User: How does a binder grip a surface where exposed hydrophobic side chains lie among acidic loops, so that covering the former means accommodating the charges of the latter? The target is a haloacid dehalogenase from Alphaproteobacteria, and the binder is a helical miniprotein of 79 residues.

Target sequence: MNHLFNSDVDGSLYDTRVSGWSALPPLRENYCWTHGDIKTTSDLKATLRAGAWAWPGGYPLYFITNDGGALSFKTVREELPLILSAIQDNDSGGWRVVACAVNWEDSDLLDDHTGEPIQSAYGH

Starting binder: SKREFQRLKNLGRILLRRFEEAVFDAFEKGIISEEEFNRYLSIIRELREAAKEGDEEKYKKILEIVKKEYKKLEKLLSQ

Structure prediction before any mutation:
């Protein structure tokens, strides 16, 4: 049984079996980079430039909107002017992207705009 | 309800990332003990597991704990 802890903040991986593990360096820094909050239009553009996959590992990323919806990279690229405007205006609707995250195992996750599945790392 | 649970999990992921950051920050600053730090990480793992299992009631219960503990950490960190 493997007691690894993967940080959602910076993707670091820790071995929790070691006594005092929380005070030790992680086994890997940035093991699975998961992008965080998207506060500015620059954050969104940088996330899009980095691509739809968290590295290392190649895990699929998606965007979360302020009302908890999900949007794929494809949708965000296609609707980019609308989404940039929503971020700039601090819009309260479902177009303001607020975060980027890894879809680990949710095979039922759908893009709220298109209804198409968002790929998961370990599901279908 | 399935769509509502998915939205809750998405918003919960954002909160959980912030909670983790606060937990590590509080520990590095000596505000919480190693025992408290490990307890908080266990809570994070439990929330992730509830989400993975699709156990909505367990997820909601643990999420409320995370919200409460996060508020406490925010206060401590602002002092």
């Amino acid at each position: 049984m493997n007691h690894l802890f993967n940080s959602d903040v910076d993707g670091s991986l820790y071995d929790t079996r070691v006594s005092g593990w929380s005070a030790l360096p992680p086994l890997r820094e940035n093991y699975c980079w998961t992008h965080g909050d998207i506060k500015t239009t620059s954050d969104l553009k940088a996330t899009l430039r980095a691509g739809a996959w968290a590295w290392p590992g190649g895990y699929p990323l998606y965007f979360i909107t302020n009302d908890g919806g999900a949007l794929s990279f494809k949708t965000v690229r296609e609707e980019l002017p609308l989404i940039l405007s929503a971020i700039q205006d601090n819009d309260s609707g479902g177009w303001r992207v607020v975060a980027c995250a890894v879809n680990w195992e949710d095979s039922d996750l759908l893009d709220d705009h298109t209804g198409e599945p968002i790929q998961s790392a370990y599901g279908h | 309800s399935k769509r509502e649970f998915q939205r809750l999990k998405n918003l919960g992921r954002i909160l959980l990332r912030r909670f983790e950051e606060a937990v590590f920050d509080a520990f590095e600053k000596g505000i919480i003990s190693e025992e408290e730090f490990n307890r908080y990480l266990s809570i994070i793992r439990e929330l992730r597991e509830a989400a993975k299992e699709g156990d909505e009631e367990k997820y909601k219960k643990i999420l409320e704990i995370v919200k409460k503990e996060y508020k406490k950490l925010e206060k401590l960190l602002s002092q």

Reply: It has to cover nonpolar surface without stranding polar groups away from water or a partner. All structures and rankings here are computational predictions, untested by experiment. Each design is compared with the parent sequence, meaning the best binder so far.

User: What does Ile14→Val/Arg45→Glu/Lys52→Arg do to the binder?

Reply: It ranks better and becomes the parent sequence. On the first helix, the smaller Val14 keeps target Ile64 but leaves Ala99. On the second, positions 45 and 52 still touch target Phe5 and Glu105, respectively. These contacts do not explain the gain.

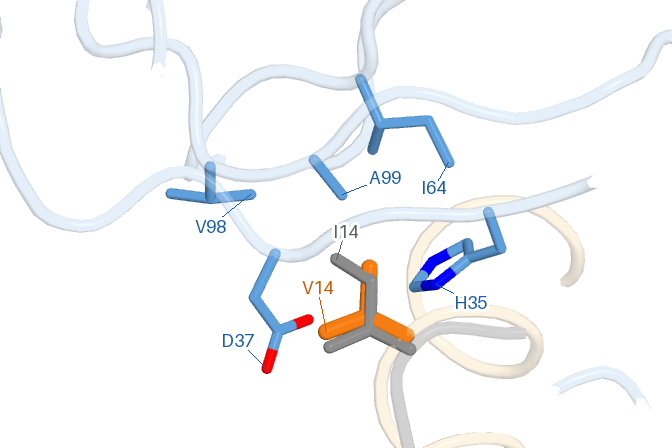
Ile14→Val near target Ile64 and Ala99, with the old side chain gray, the new one orange and target residues blue. The close-ups each come from a single predicted structure, whose polar contacts are dashed; only those that persist from model to model count as bonds in the text.

User: And Arg13→Lys/Phe27→Arg?

Reply: This design also ranks better, and both mutations carry forward. Lys13 keeps the hydrogen bond to the backbone of target Val102, adds one to Tyr62 and lies against Ile64. Arg27 only grazes target Ser22, where phenylalanine rested. Lysine's fit is the likelier cause, though it is not isolated.

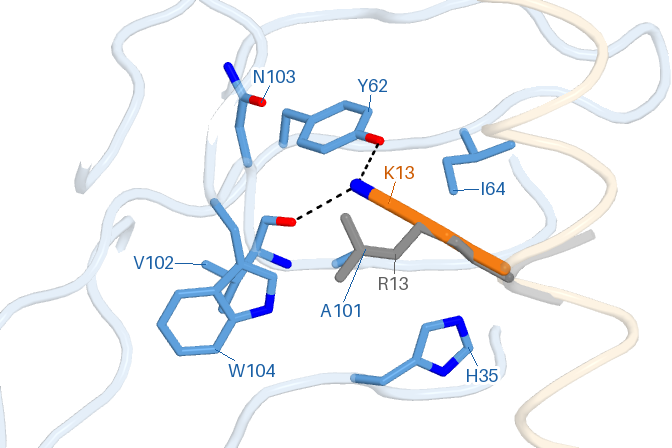
Arg13→Lys near target Tyr62, Ile64 and Val102.

User: What about Lys9→Arg/Arg17→Trp/Glu20→Lys?

Reply: It ranks far worse. Arg9 preserves the salt bridge to target Asp106, but Trp17 loses target Asp8, Val9 and His35, and Lys20 gives up hydrogen bonds to target Ser7 and the Asp8 backbone. Breaking this polar network probably outweighs removing a negative charge near target Asp8.

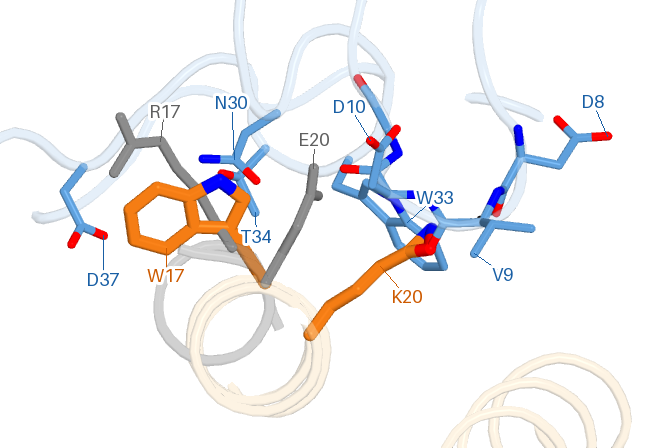
Arg17→Trp/Glu20→Lys near target Asp8, Val9 and Asp37.

User: How does Lys9→Arg/Val14→Asp/Phe37→Tyr fare?

Reply: Far worse, with no reliably predicted complex. In the parent sequence, Val14 meets target Ile64, and Phe37 meets target Trp21 and Ser22. A carboxylate beside isoleucine is a plausible culprit, since burying charge is costly.

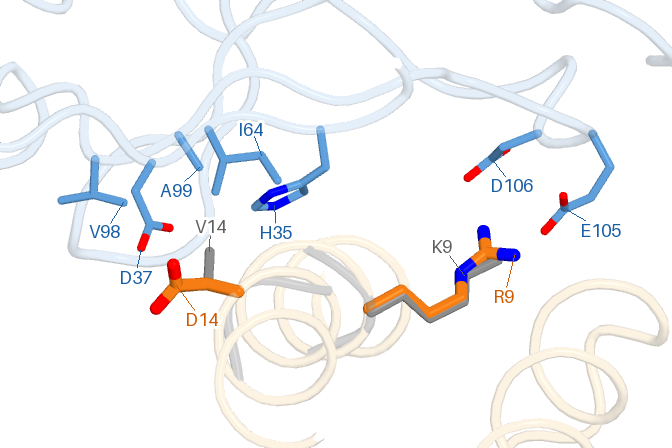
Val14→Asp/Lys9→Arg overlaid on the parent's pose, near target Ile64 and Asp106.

User: And Arg27→Phe/Ala51→Ile?

Reply: The pair ranks worse. Position 27 still just brushes target Ser22, while Ile51 loses alanine's faint touch on target Glu105. Binder Arg18 and Glu21 also let go of target Asp37 and Val9, so the cost may be indirect.

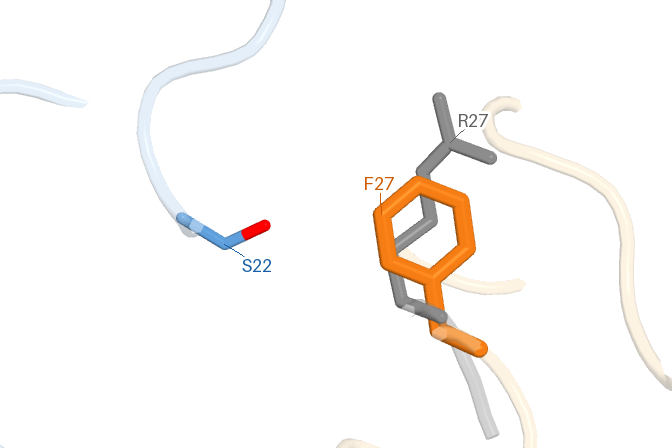
Arg27→Phe beside target Ser22.

User: What happens with Arg7→Ala/Leu11→Ile/Ala51→Val?

Reply: The design ranks far worse. Ala7 cannot form arginine's salt bridges to target Asp67 and Asp112, and Ile11 leaves Asp67 too. Val51 gains contact with target Glu105 and Asp106, but binder Lys13 and Val14 lose target Tyr62 and Ile64, suggesting that the first helix sits differently.

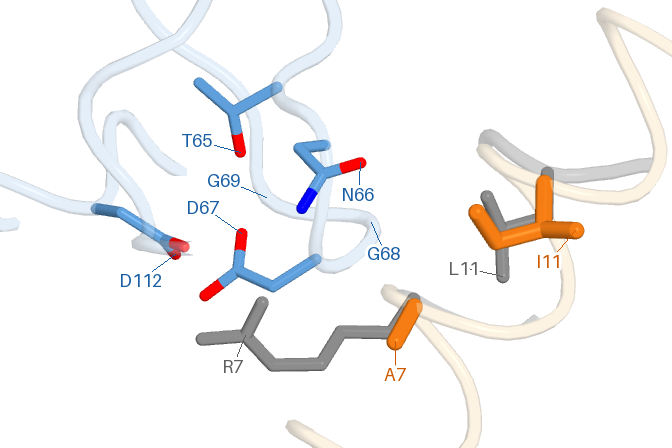
Arg7→Ala/Leu11→Ile near target Asp67, Gly68 and Asp112.

User: And Arg7→Lys/Arg17→Lys?

Reply: It ranks about the same, so the parent sequence stays. Lys7 drops the salt bridges to target Asp67 and Asp112. Lys17 keeps arginine's neighbours, trading a hydrogen bond to the target's Val9 backbone for a salt bridge with Asp37. Another long cation seems acceptable there.

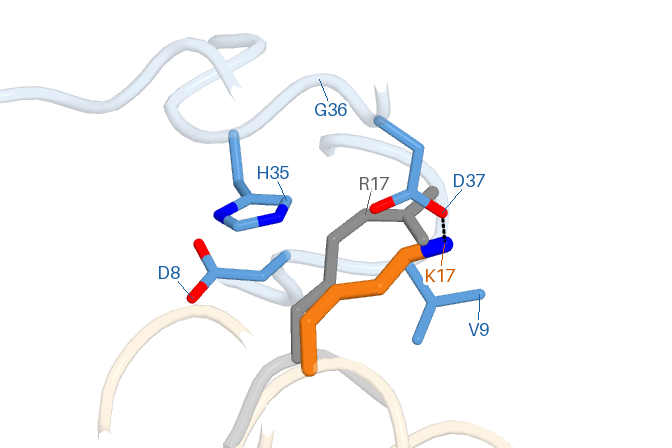
Arg17→Lys near target Val9, His35 and Asp37.

User: What about Leu11→Glu/Arg17→Gln?

Reply: That ranks far worse. Glu11 keeps target Gly68 but leaves Asp67, while neutral Gln17 loses target Asp37 and the Val9 backbone bond. Both mutations make the binder more negative, which probably suits this acidic surface poorly.

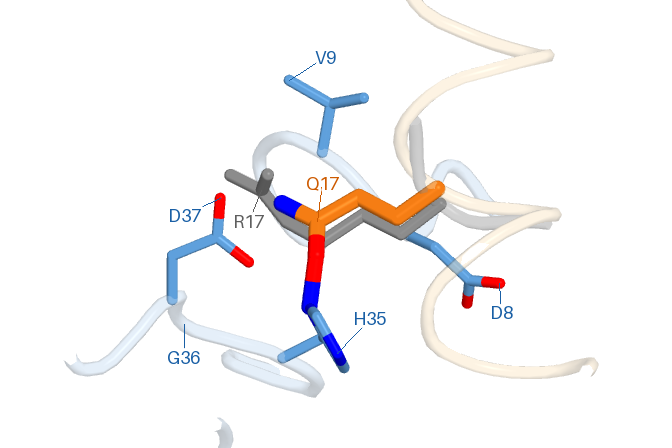
Arg17→Gln near target Asp8, Val9 and Asp37.

User: And Asn10→Trp/Lys13→Pro/Arg17→Thr?

Reply: This ranks far worse, and the binder cannot be placed with confidence. All the replaced residues hydrogen-bond to the target in the parent sequence. Tryptophan may crowd the site, proline tends to break helices, and threonine lacks arginine's reach.

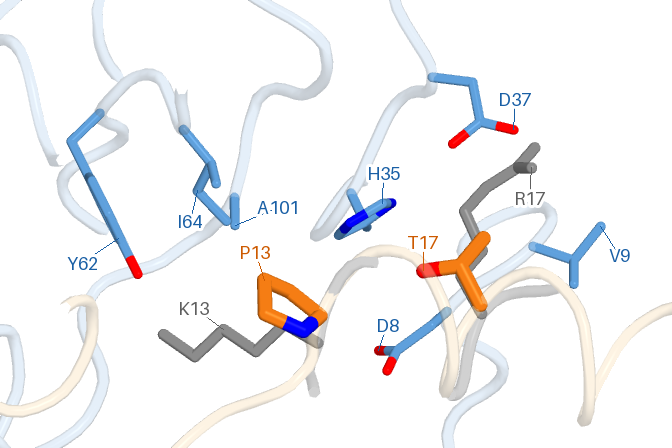
Arg17→Thr/Lys13→Pro overlaid on the parent's pose, near target Asp37 and Tyr62.

User: How about Lys2→Met/Asn10→Ile/Arg17→Met?

Reply: Again the ranking is far worse, without a dependable binding geometry. Nonpolar replacements cannot reproduce Lys2's salt bridge to target Asp108, or the hydrogen bonds of binder Asn10 and Arg17, which may be why.

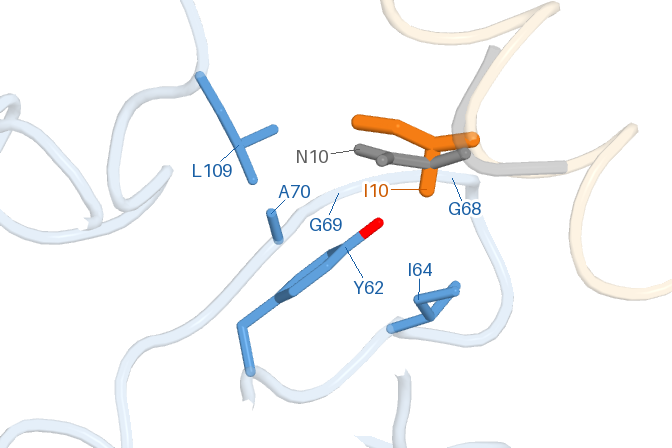
Asn10→Ile near target Tyr62, Ile64 and Gly68.

User: And Asn10→Leu/Lys13→Gln?

Reply: It ranks worse. Leu10 spreads onto target Gly69 and Ala70 but forfeits hydrogen bonds to Tyr62 and the Gly68 backbone. Gln13 loses lysine's hydrogen bonds and hardly reaches the target. Broader packing apparently does not repay the polar losses.

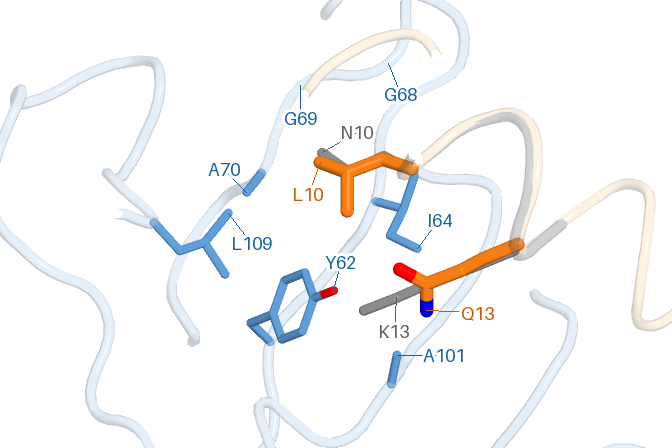
Asn10→Leu/Lys13→Gln near target Tyr62, Ile64 and Gly68.

User: What does Lys13→Arg/Glu21→Met do?

Reply: The result ranks worse. Met21 touches target Val9 just as glutamate does. Arg13 keeps target Tyr62 but loses Ile64 and the Val102 backbone, so its broader tip may fit less well.

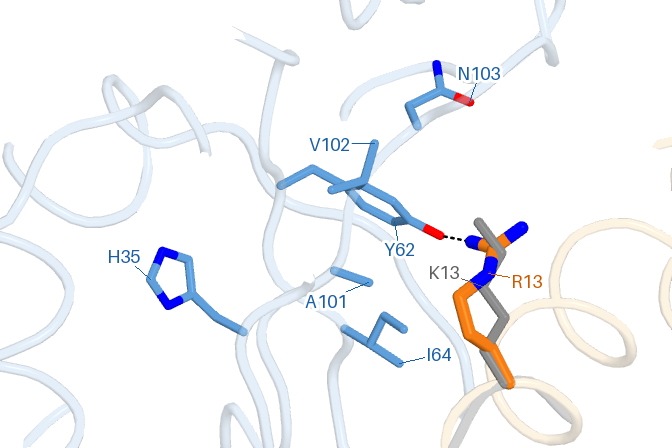
Lys13→Arg near target Tyr62, Ile64 and Val102.

User: And Arg7→Thr/Glu28→Arg/Ile44→Trp?

Reply: This ranks better and becomes the parent sequence. Thr7 keeps target Gly68 while surrendering the Asp67 and Asp112 salt bridges. Arg28 hydrogen-bonds to target Tyr14, where glutamate had no lasting contact, and Trp44 offers target Phe5 a larger, aromatic surface. Binder Phe24 also gains target Tyr14, and binder Arg27 hydrogen-bonds to target Ser22. Together, the gains around this aromatic patch seem to outweigh the losses.

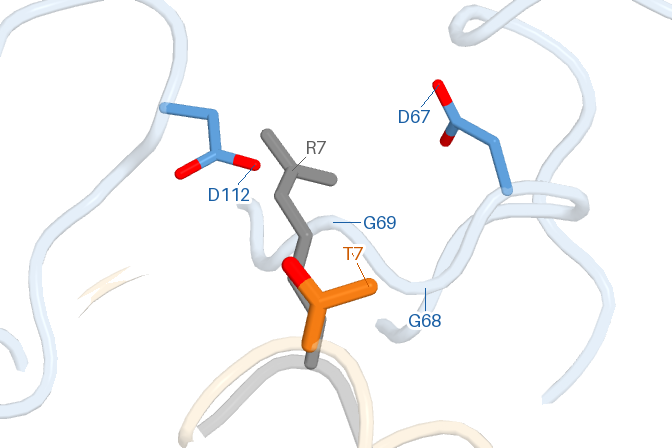
Arg7→Thr near target Asp67, Gly68 and Asp112.

User: What about Lys13→Arg/Glu21→Gln?

Reply: It ranks worse. Gln21 retains target Val9, and Arg13 retains target Tyr62 and Ile64 but misses the Val102 backbone. That missing bond may matter, as may binder Arg52's lost salt bridge to target Glu105.

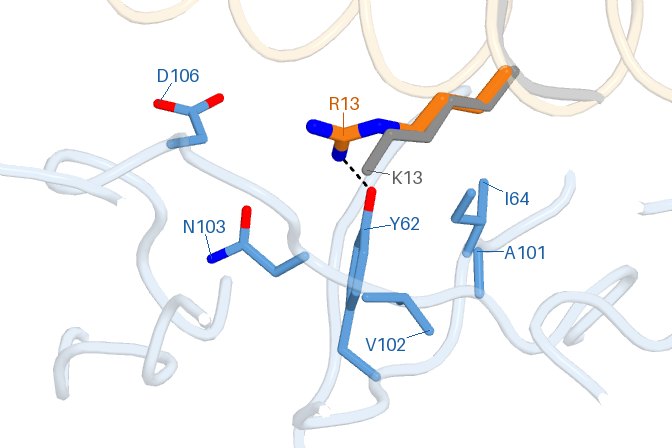
Lys13→Arg near target Tyr62, Val102 and Asp106.

User: And Thr7→His/Glu20→Asn/Arg28→Met?

Reply: The combination ranks worse. His7 adds hydrogen bonds to target Asp112 and the Asp67 backbone. However, the shorter Asn20 bonds to target Asp8 while losing Phe5, Ser7 and Val9, and Met28 releases target Tyr14. Those losses presumably dominate.

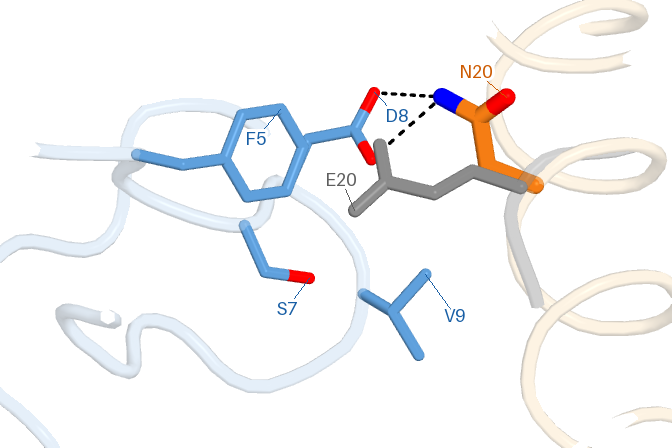
Glu20→Asn near target Phe5, Ser7, Asp8 and Val9.

User: How does Asn10→Tyr/Glu34→Lys/Phe37→Ser fare?

Reply: It ranks far worse, and its placement is uncertain. Tyrosine may be too bulky for asparagine's site, Lys34 replaces a hydrogen-bond partner of the target's Gly20 backbone, and serine removes the ring covering target Trp21. Any of these could contribute.

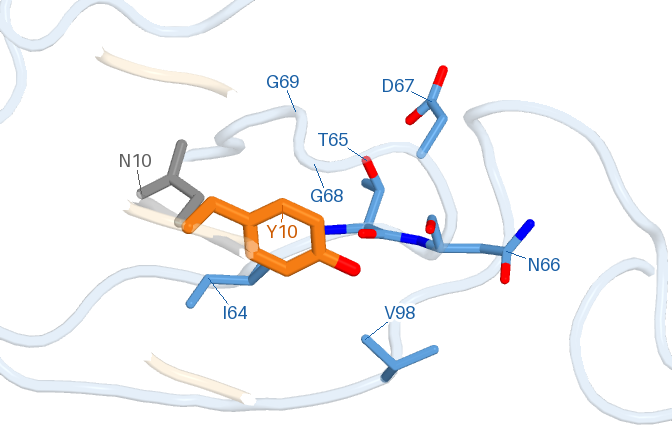
Asn10→Tyr overlaid on the parent's pose, near target Ile64 and Gly68.

User: And Lys13→Leu/Arg27→Ser?

Reply: This pair ranks far worse. Leu13 still meets target Ile64 but cannot hydrogen-bond to Tyr62 or Val102, and short Ser27 loses the bond to target Ser22. Binder Arg52 also leaves target Glu105. Length combined with a polar tip appears useful here.

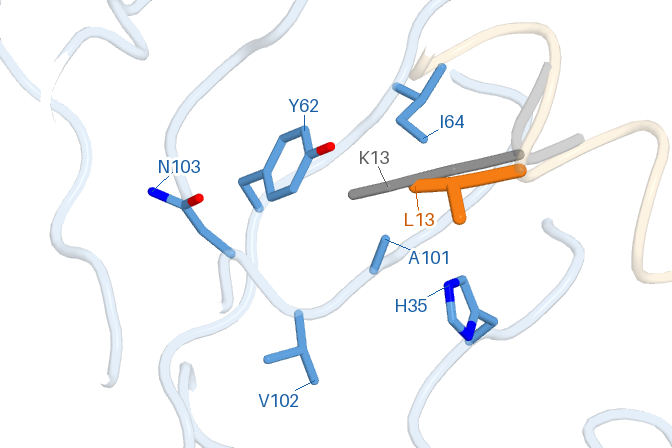
Lys13→Leu near target Tyr62, Ile64 and Val102.

User: What about Lys13→Arg/Trp44→Ile/Arg52→Lys?

Reply: It ranks worse. Arg13 gains salt bridges to target Glu105 and Asp106 but again misses the Val102 backbone. Ile44 loses target Phe5, and Lys52 merely skims target Glu105, without arginine's salt bridge. New charge pairs apparently do not make up the difference.

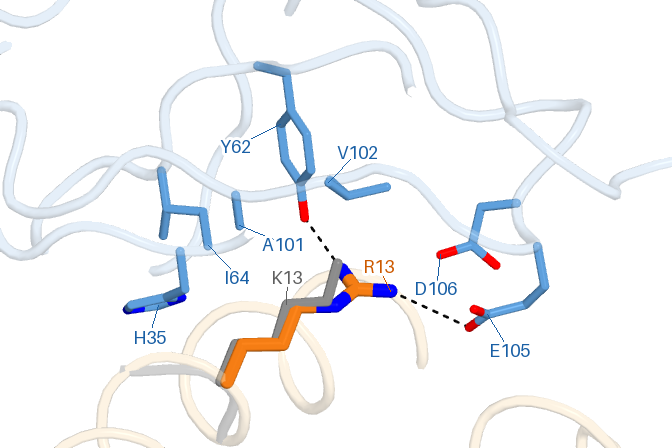
Lys13→Arg near target Val102, Glu105 and Asp106.

User: Which design is best overall?

Reply: The one carrying Arg7→Thr/Arg13→Lys/Ile14→Val/Phe27→Arg/Glu28→Arg/Ile44→Trp/Arg45→Glu/Lys52→Arg. It ranks far better than the start, with a confidently predicted interface.

Final binder: SKREFQTLKNLGKVLLRRFEEAVFDARRKGIISEEEFNRYLSIWEELREAAREGDEEKYKKILEIVKKEYKKLEKLLSQ

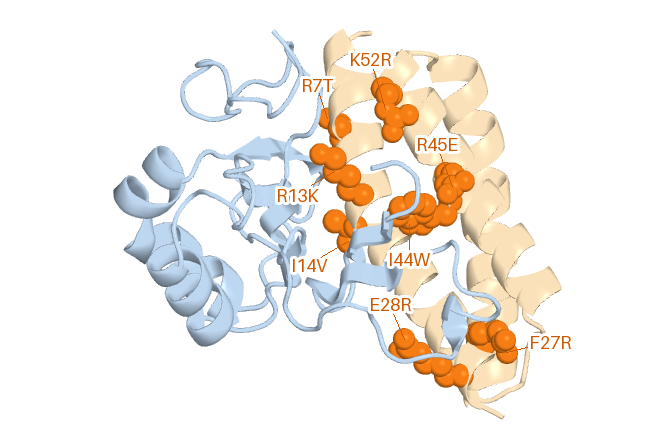
The final complex, with the target pale blue, the binder pale orange and side chains that differ from the start as orange spheres.

User: What does this target want from a binder?

Reply: The predictions favor well-placed hydrogen bonds along the first helix, although grouped mutations leave each position's role an inference. They favor compact Asn10 against target Tyr62 and Gly68, Lys13 reaching target Tyr62 and the Val102 backbone, arginine or lysine at 17 near target Asp37, and Glu20 at target Ser7 and Asp8.

Around these they favor hydrophobic cover, with binder Leu11 and Val14 over target Gly68 and Ile64, and binder Phe24, Phe37, Leu41 and Trp44 over the target's Phe5, Tyr14 and Trp21 patch. Binder arginines at 27, 28 and 52 reach target Ser22, Tyr14 and Glu105, respectively, whereas the salt bridges from position 7 appear dispensable.

They disfavor acids at binder positions 11 and 14, bulky or nonpolar residues at 10, uncharged residues at 17, and every tried replacement for Lys13 or Glu20, even the seemingly conservative Lys13→Arg.